A tyrosine stands out from one of the target's helices, and all three binding loops of the starting nanobody reach it. The target is a bacterial Sel1 repeat family protein, possibly a single domain of it. Every structure and every change in binding described here is computed, and none has been measured.

Target sequence: MILADYIAGEEANQRGDRQTAFQEFYAAAQKGDGRAYGKLGSMYLYGLGTKKDYHQAYIWFHMGYLTGERESERFRDAASSMMNRKEYLKAVDAAEIQRVKLNLGTEPPQQMPPKPNR

Starting nanobody: DVQLVESGGGSVQAGGSLRLSCAASGKLSPNAVHGWFRQAPGKEREGVAAGLDAFNMLYYADSVKGRFTVSLDNAENTVYLQMNSLKPEDTALYYCAANYHGINNLDDPDNYDYWGQGTQVTVSS

Structure prediction before any mutation:
Amino acid sequence: MILADYIAGEEANQRGDRQTAFQEFYAAAQKGDGRAYGKLGSMYLYGLGTKKDYHQAYIWFHMGYLTGERESERFRDAASSMMNRKEYLKAVDAAEIQRVKLNLGTEPPQQMPPKPNR
Amino acid sequence: DVQLVESGGGSVQAGGSLRLSCAASGKLSPNAVHGWFRQAPGKEREGVAAGLDAFNMLYYADSVKGRFTVSLDNAENTVYLQMNSLKPEDTALYYCAANYHGINNLDDPDNYDYWGQGTQVTVSS
Repeated sequence: MILADYIAGEEANQRGDRQTAFQEFYAAAQKGDGRAYGKLGSMYLYGLGTKKDYHQAYIWFHMGYLTGERESERFRDAASSMMNRKEYLKAVDAAEIQRVKLNLGTEPPQQMPPKPNR
Repeated sequence: DVQLVESGGGSVQAGGSLRLSCAASGKLSPNAVHGWFRQAPGKEREGVAAGLDAFNMLYYADSVKGRFTVSLDNAENTVYLQMNSLKPEDTALYYCAANYHGINNLDDPDNYDYWGQGTQVTVSS
């Protein structure tokens, strides 16, 4: 069950075991547990339990964005600002591949309050 | 350049509460990792709490779990440490710190680039 990987990641994170937390959140994210997307993105962005990797951070924050995680868009954009244009375009292509693998939609769900019309 | 300024320290009896604030001047990157550290006289500086509130990627030292809570106010560029059920062993100079470069160990002070001057917390029995 994908639930066990996420829970194990949370427990490892709480005790400061960043390498185990990364491995468990990575496994959960690969299995489509959306709760892990922003956490995995953060671990890549800051190098928590893994080497810092803005390309991977962009991908996983984008997955979080697509599931409606409010902060993931802001952190995805922060990751993109650390990349030159060639790197950014590669990350965009890789994120589309990951989106398809996870069977995610192309836009966040409309579960948040609607923005005012203009 | 970023400056960090702690406030909210003081003297309190055991069982009491204090809330520390860490205000950042200048422009903070959304990539910043924030930490709280403390140093008692004659001891090494130790990590108390650190991480990113936005994704619940928070670390707490075992000695403060359940009593201390970190939160971040992005609009005010301020990090808070709520300290409840204080004990005499919590007496220390408390520091706010920040890192912009990535970090494997949130409780290691050598990984933080920016530091406040510290605020004294004294807990009497």

Numbering runs sequentially along each chain and follows no antibody scheme. The tyrosine is target Y46, met by binder P30, N31 and V33 in CDR1, L52 in CDR2 and the backbone of I103 in CDR3. Nearby, binder F55 sits in a pocket formed by target G38, F61, E69, E71 and F75, with a backbone hydrogen bond to target K39. Binder M57 lies against target N13, F25, K39 and M43. Each variant is made from the working design, meaning the best design so far, and is compared with it.

G102L in CDR3 gives a predicted gain in affinity. The glycine only grazes target Y46 and G47, whereas the leucine rests against target A78. The whole pose also shifts, bringing binder L58 onto target Q14 and binder L106 onto target Y46, and leaving binder K65 near the like charge of target R18. A nonpolar side chain plausibly suits the helix surface around a small alanine, though the new pose may contribute too. The replacement enters the working design.

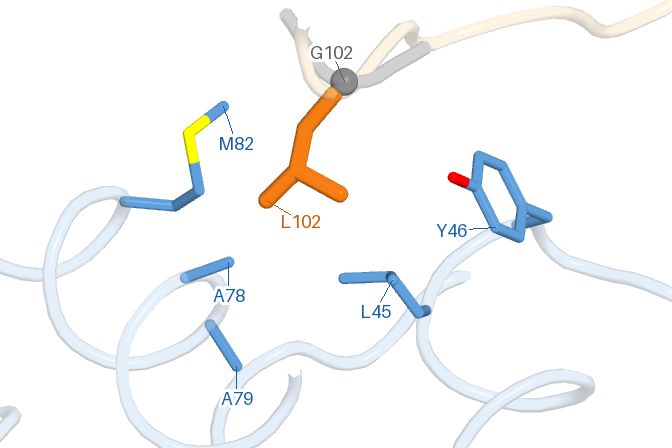
G102L near target Y46, A78 and M82, with the old binder laid onto the new pose, the old side chain in gray, the new one in orange and target residues in blue. These views use one predicted model apiece and draw its polar contacts as dashes; the discussion ignores those that don't recur across predictions.

P30L, F55Y and N104R, one in each CDR, are together predicted to be neutral. L30 leans on target E71, which the proline now only brushes. Y55 stays in the pocket and adds hydrogen bonds to target S72. R104 reaches target M82 and makes a backbone hydrogen bond to target K52, where the asparagine has little contact. Elsewhere, binder K65 moves clear of target R18, but L102 loses target A78. Gains and losses may cancel, and the working design is unchanged.

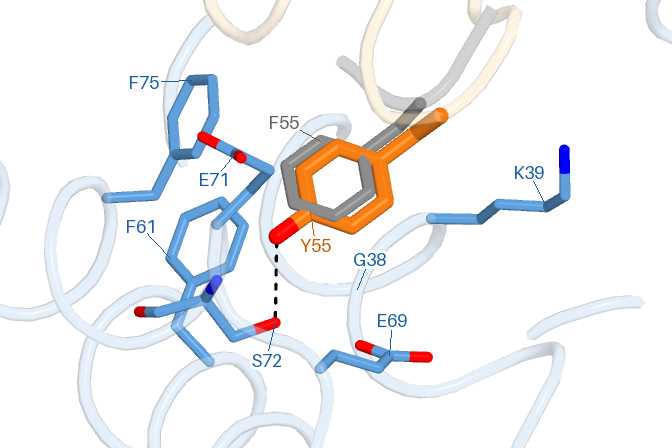
F55Y among target G38, K39, F61, S72 and F75.

With F55R and N56R in CDR2 and L106I in CDR3, predicted affinity falls sharply. In the working design, F55 fills the pocket, N56 makes a backbone hydrogen bond to target N13, and L106 touches target Y46. The variant cannot be placed reliably on the target, so its contacts are unknown. A charge in a partly aromatic pocket is a reasonable suspect, but the effects of these replacements cannot be separated.

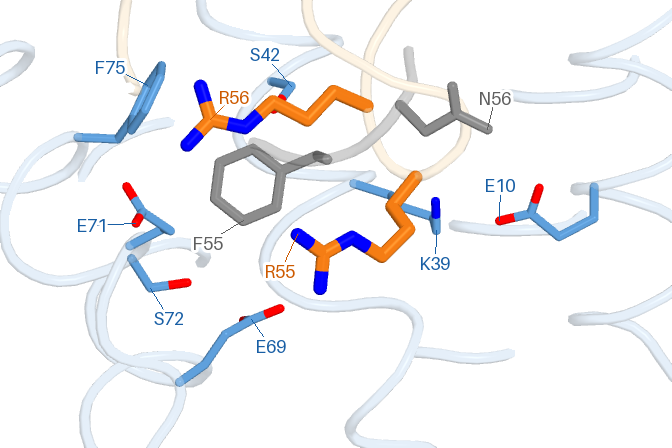
F55R and N56R laid onto the earlier design's pose, near target E10, K39, E71 and F75.

L102T in CDR3 is predicted to be deleterious. The threonine contacts target F75 in place of the leucine's partner, A78. Being shorter and partly polar, it probably covers this nonpolar stretch of helix less well, so leucine stays.

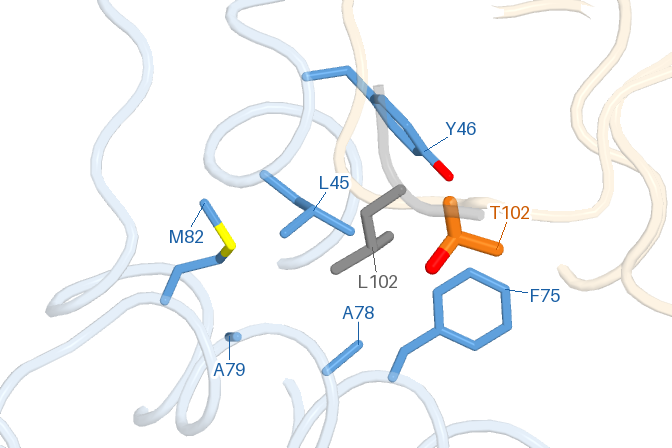
L102T beside target Y46, F75, A78 and M82.

F55P in CDR2 brings a large predicted loss. No dependable pose emerges to compare with that of the phenylalanine between target G38, F61, E71 and F75. Proline lacks both the aromatic ring and a backbone NH, and it restricts the loop's shape, any of which could matter.

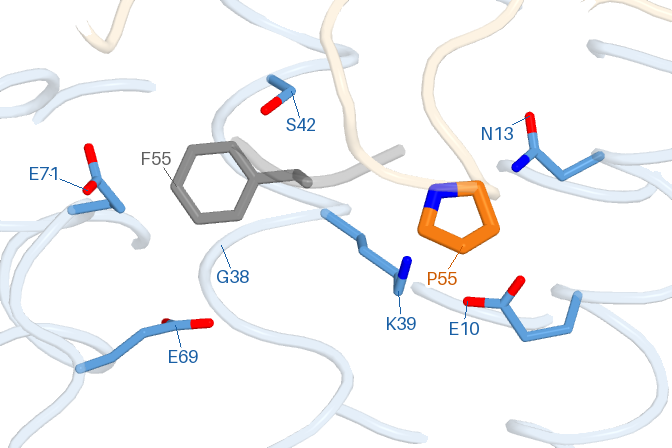
F55P laid onto the earlier design's pose, near target G38, K39, S42 and E71.

F55A is predicted to be very harmful. Again the binder has no well-defined placement. Alanine keeps an ordinary backbone and simply removes the ring that lies against target F61 and F75, which suggests that the ring itself anchors CDR2. The working design keeps F55.

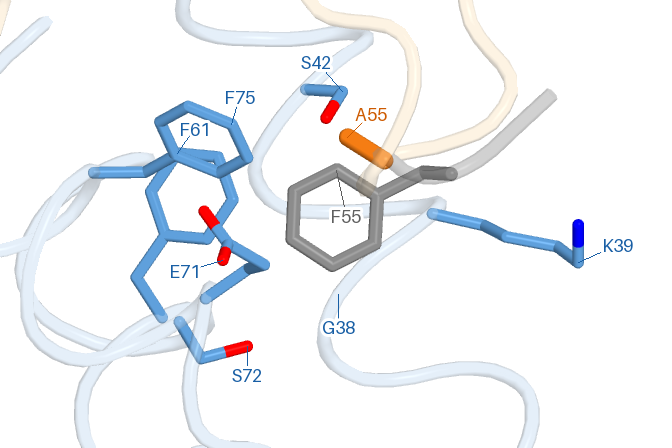
F55A with target G38, K39, F61 and F75.

With N104G in CDR3, predicted affinity rises sharply. The residue's own contacts do not explain this, since asparagine and glycine alike only skim target Y46 and K52. The changes appear in its neighbors: binder L102 gains a backbone hydrogen bond to target Y46, and I103 settles against target A78 and M82. Binder K65 also leaves the vicinity of target R18. Glycine allows backbone angles that are costly for other residues, so it may let the loop seat its nonpolar side chains better. G104 joins L102 in the working design.

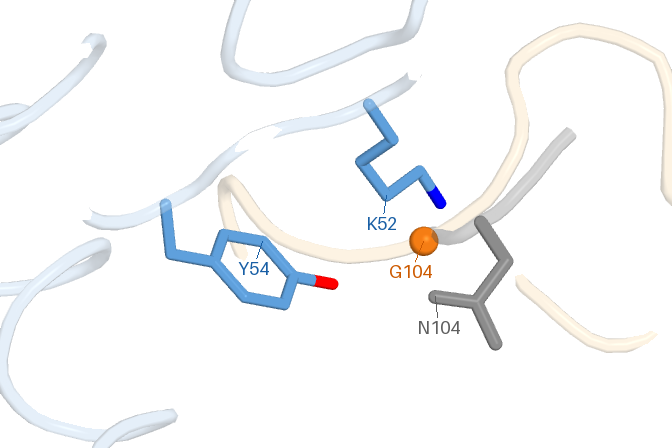
N104G near target K52 and Y54.

I103L in CDR3 is predicted to be harmless, with no clear benefit. Both isomers lie against target A78 and M82, so this nonpolar patch seems indifferent to where the side chain branches. The working design retains isoleucine.

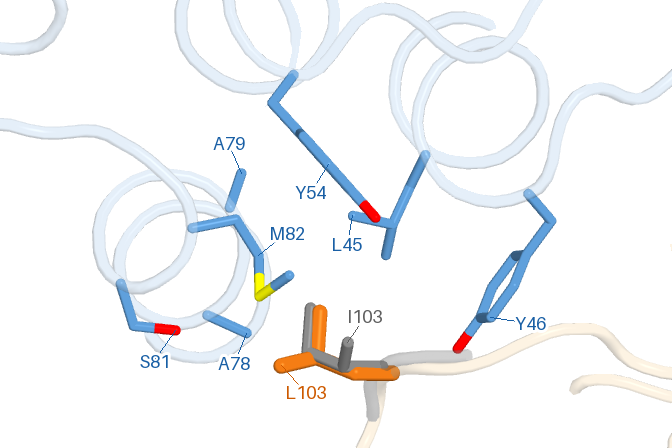
I103L beside target Y46, A78, S81 and M82.

N105S in CDR3 leaves predicted affinity about where it was. The asparagine forms a hydrogen bond to target K52, which the shorter serine scarcely reaches. A bond to a flexible lysine may be worth little when water can take its place. The replacement is not carried forward.

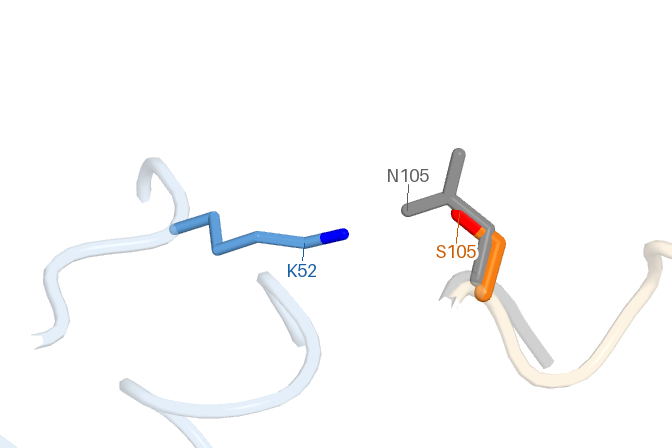
N105S and target K52.

For F55L in CDR2, the outcome is a predicted loss. Leucine keeps the backbone hydrogen bond to target K39 and still touches target G38, F61 and F75. It no longer packs against K39 or E71, however, and binder A54 loses target F75. Nonpolar character alone appears insufficient, as the smaller, branched side chain fills less of the pocket than a flat ring does. F55 remains.

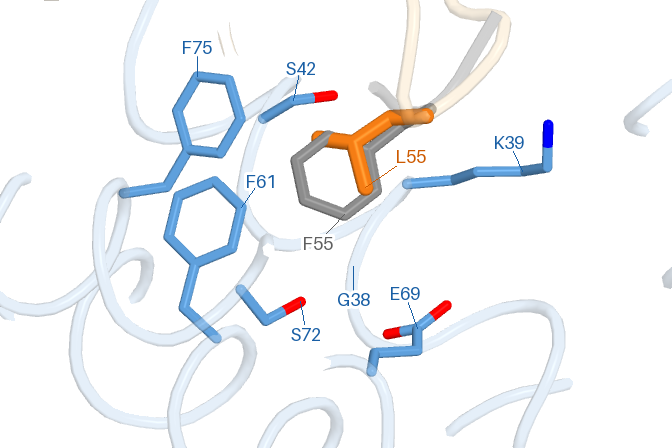
F55L among target G38, K39, F61 and F75.

M57Q in CDR2 is predicted to be strongly deleterious. Methionine lies against target N13, F25, K39 and M43. Glutamine trades that packing for hydrogen bonds to target N13, S42 and the backbone of K39. The neighboring strand loosens too: binder L58 loses its backbone bond to target N13 and its contact with Q14, and binder Y60 leaves target G16. The two side chains are similar in length, so polarity is the likely problem. An amide must shed water to enter this site, and its new bonds apparently do not repay that cost. The variant is set aside.

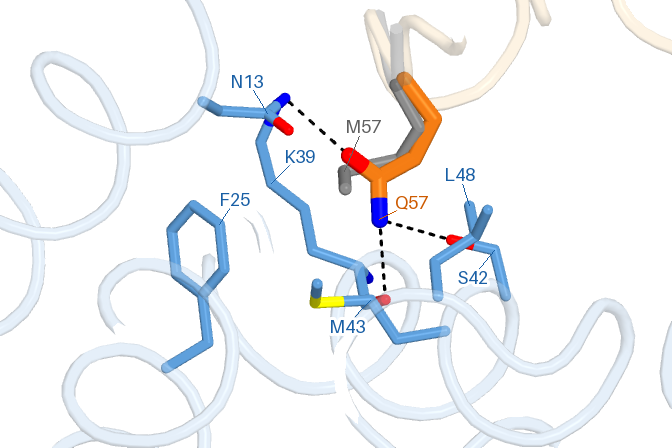
M57Q among target N13, F25, K39, S42 and M43.

N56S in CDR2 is predicted to be neutral. Serine gives up the asparagine's hydrogen bond to target E10 but preserves the backbone bond to target N13. The link to E10 therefore looks dispensable, and the working design stays as it is.

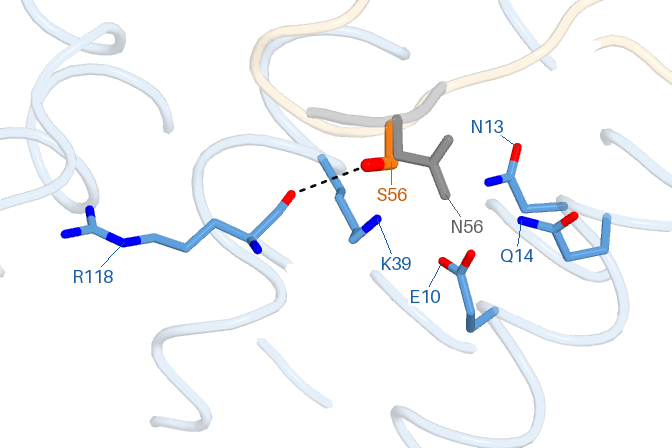
N56S near target E10, N13 and Q14.

Predicted affinity falls steeply with F55N in CDR2. Asparagine retains target G38 and the backbone bond to K39, and adds a hydrogen bond to target S42, but it no longer reaches F61, E71 or F75. Although binder M57 gains contact with target S42, binder N31, Y59 and L102 lose target F75, R18 and A78, respectively. As with glutamine at 57, a new hydrogen bond seems a poor exchange for nonpolar packing, and here the disturbance extends to every CDR. The replacement is dropped.

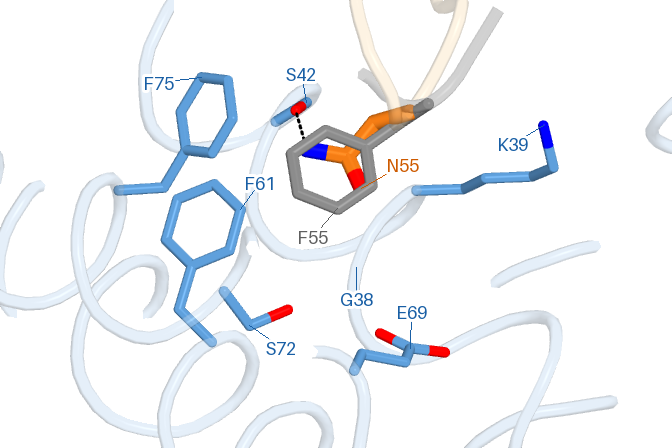
F55N with target G38, K39, S42, F61 and F75.

L106Y in CDR3 is predicted to be harmful. Leucine and tyrosine both contact target Y46 and L48, so the local partners offer no explanation. The losses are in the binder's framework, where Y60 gives up a backbone hydrogen bond to target R18 and D62 loses its salt bridge to the same arginine. The bulkier ring may tilt the binder enough to open that edge of the interface. L106 is kept.

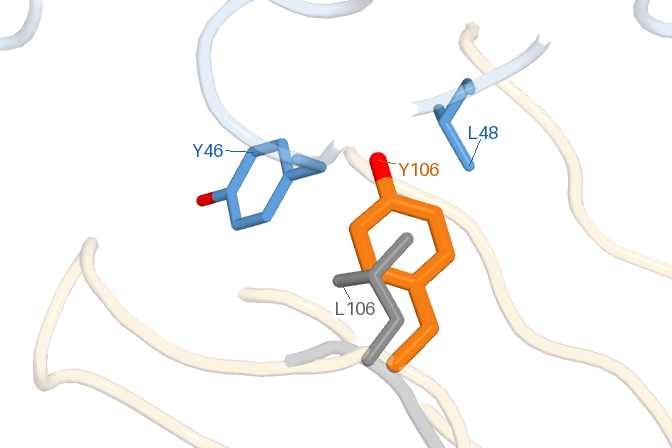
L106Y beside target Y46 and L48.

Combining F55E in CDR2 with L102V and L106F in CDR3 produces a large predicted loss. The original residues occupy the aromatic pocket, the helix surface at target R74, F75 and A78, and the patch at target Y46 and L48. The variant's pose is too uncertain to show what replaces those contacts. Glutamate would put a negative charge near target E69 and E71, valine shortens the reach at 102, and phenylalanine adds bulk at 106. Each could contribute, and none is carried forward.

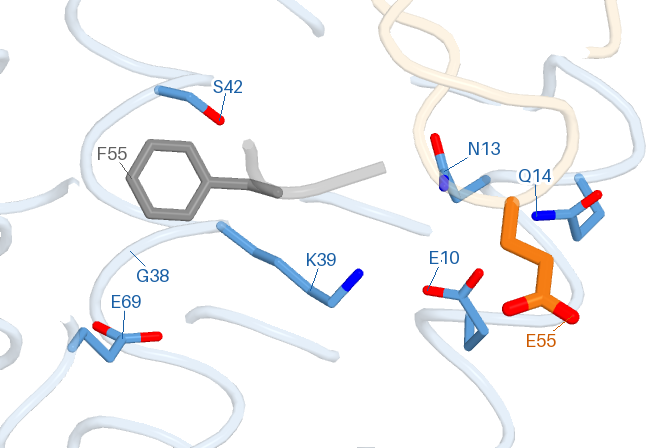
F55E laid onto the earlier design's pose, near target G38, K39, S42 and E69.

Combining P30S in CDR1 with M57I in CDR2 and I103L in CDR3 is predicted to be beneficial. S30 forms a hydrogen bond to target E71, where proline offers only packing. I57 keeps target K39 and M43, adds S42 and gives up N13 and F25, remaining nonpolar in a way that glutamine does not. L103 covers target A78 and M82 just as isoleucine does. Because I103L alone is predicted to be neutral, the gain probably involves P30S, M57I or both, but neither is tested by itself. All three enter the working design.

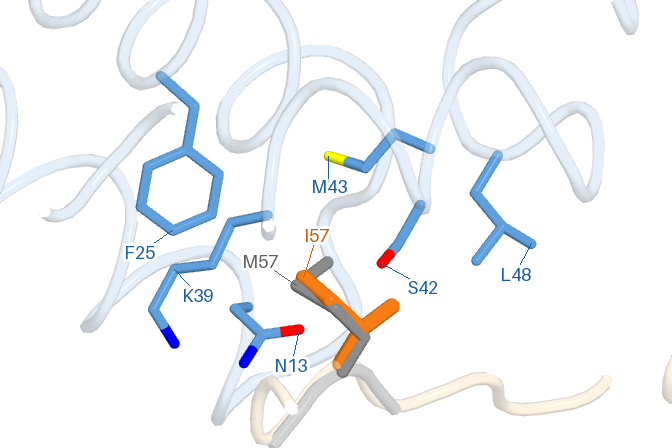
M57I among target N13, F25, K39, S42 and M43.

This design is the best overall. It carries P30S, M57I, G102L, I103L and N104G, its interface is modelled with confidence, and its predicted binding is far better than that of the starting nanobody.

Final nanobody: DVQLVESGGGSVQAGGSLRLSCAASGKLSSNAVHGWFRQAPGKEREGVAAGLDAFNILYYADSVKGRFTVSLDNAENTVYLQMNSLKPEDTALYYCAANYHLLGNLDDPDNYDYWGQGTQVTVSS

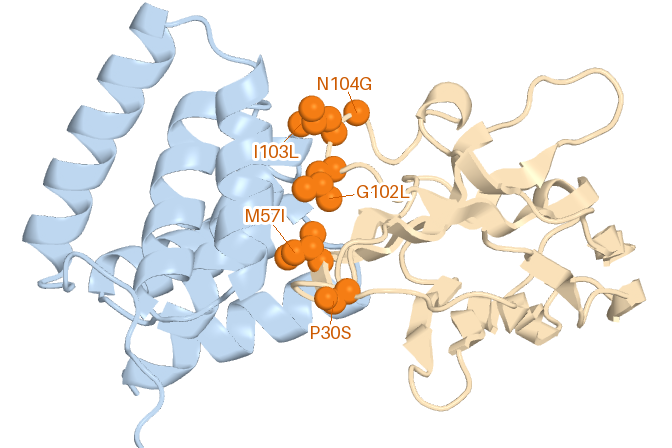
The whole final complex, with the target in pale blue, the binder in pale orange and the side chains that differ from the start as orange spheres.

Against this target, the predictions favor above all an aromatic ring at binder position 55, set between target G38, K39, F61, E71 and F75. Phenylalanine serves, and tyrosine appears tolerated, though it is seen only alongside other replacements. Position 57 is best nonpolar, with methionine or isoleucine against target K39 and M43. In CDR3, the predictions favor leucine at 102 and leucine or isoleucine at 103 to cover the target helix around A78 and M82, glycine at 104, and leucine at 106 against target Y46 and L48.

Around this core, the best design holds binder residues 58 to 62 along target N13 to R18, including the salt bridge from D62. Serine at 30 is compatible with target E71, and positions 56 and 105 accept asparagine or serine. The predictions argue against shrinking the side chain at 55 or exchanging its ring for a polar group, against glutamine at 57 or threonine at 102, and against a bulky tyrosine at 106. They do not reward new hydrogen bonds that come at the expense of the nonpolar core.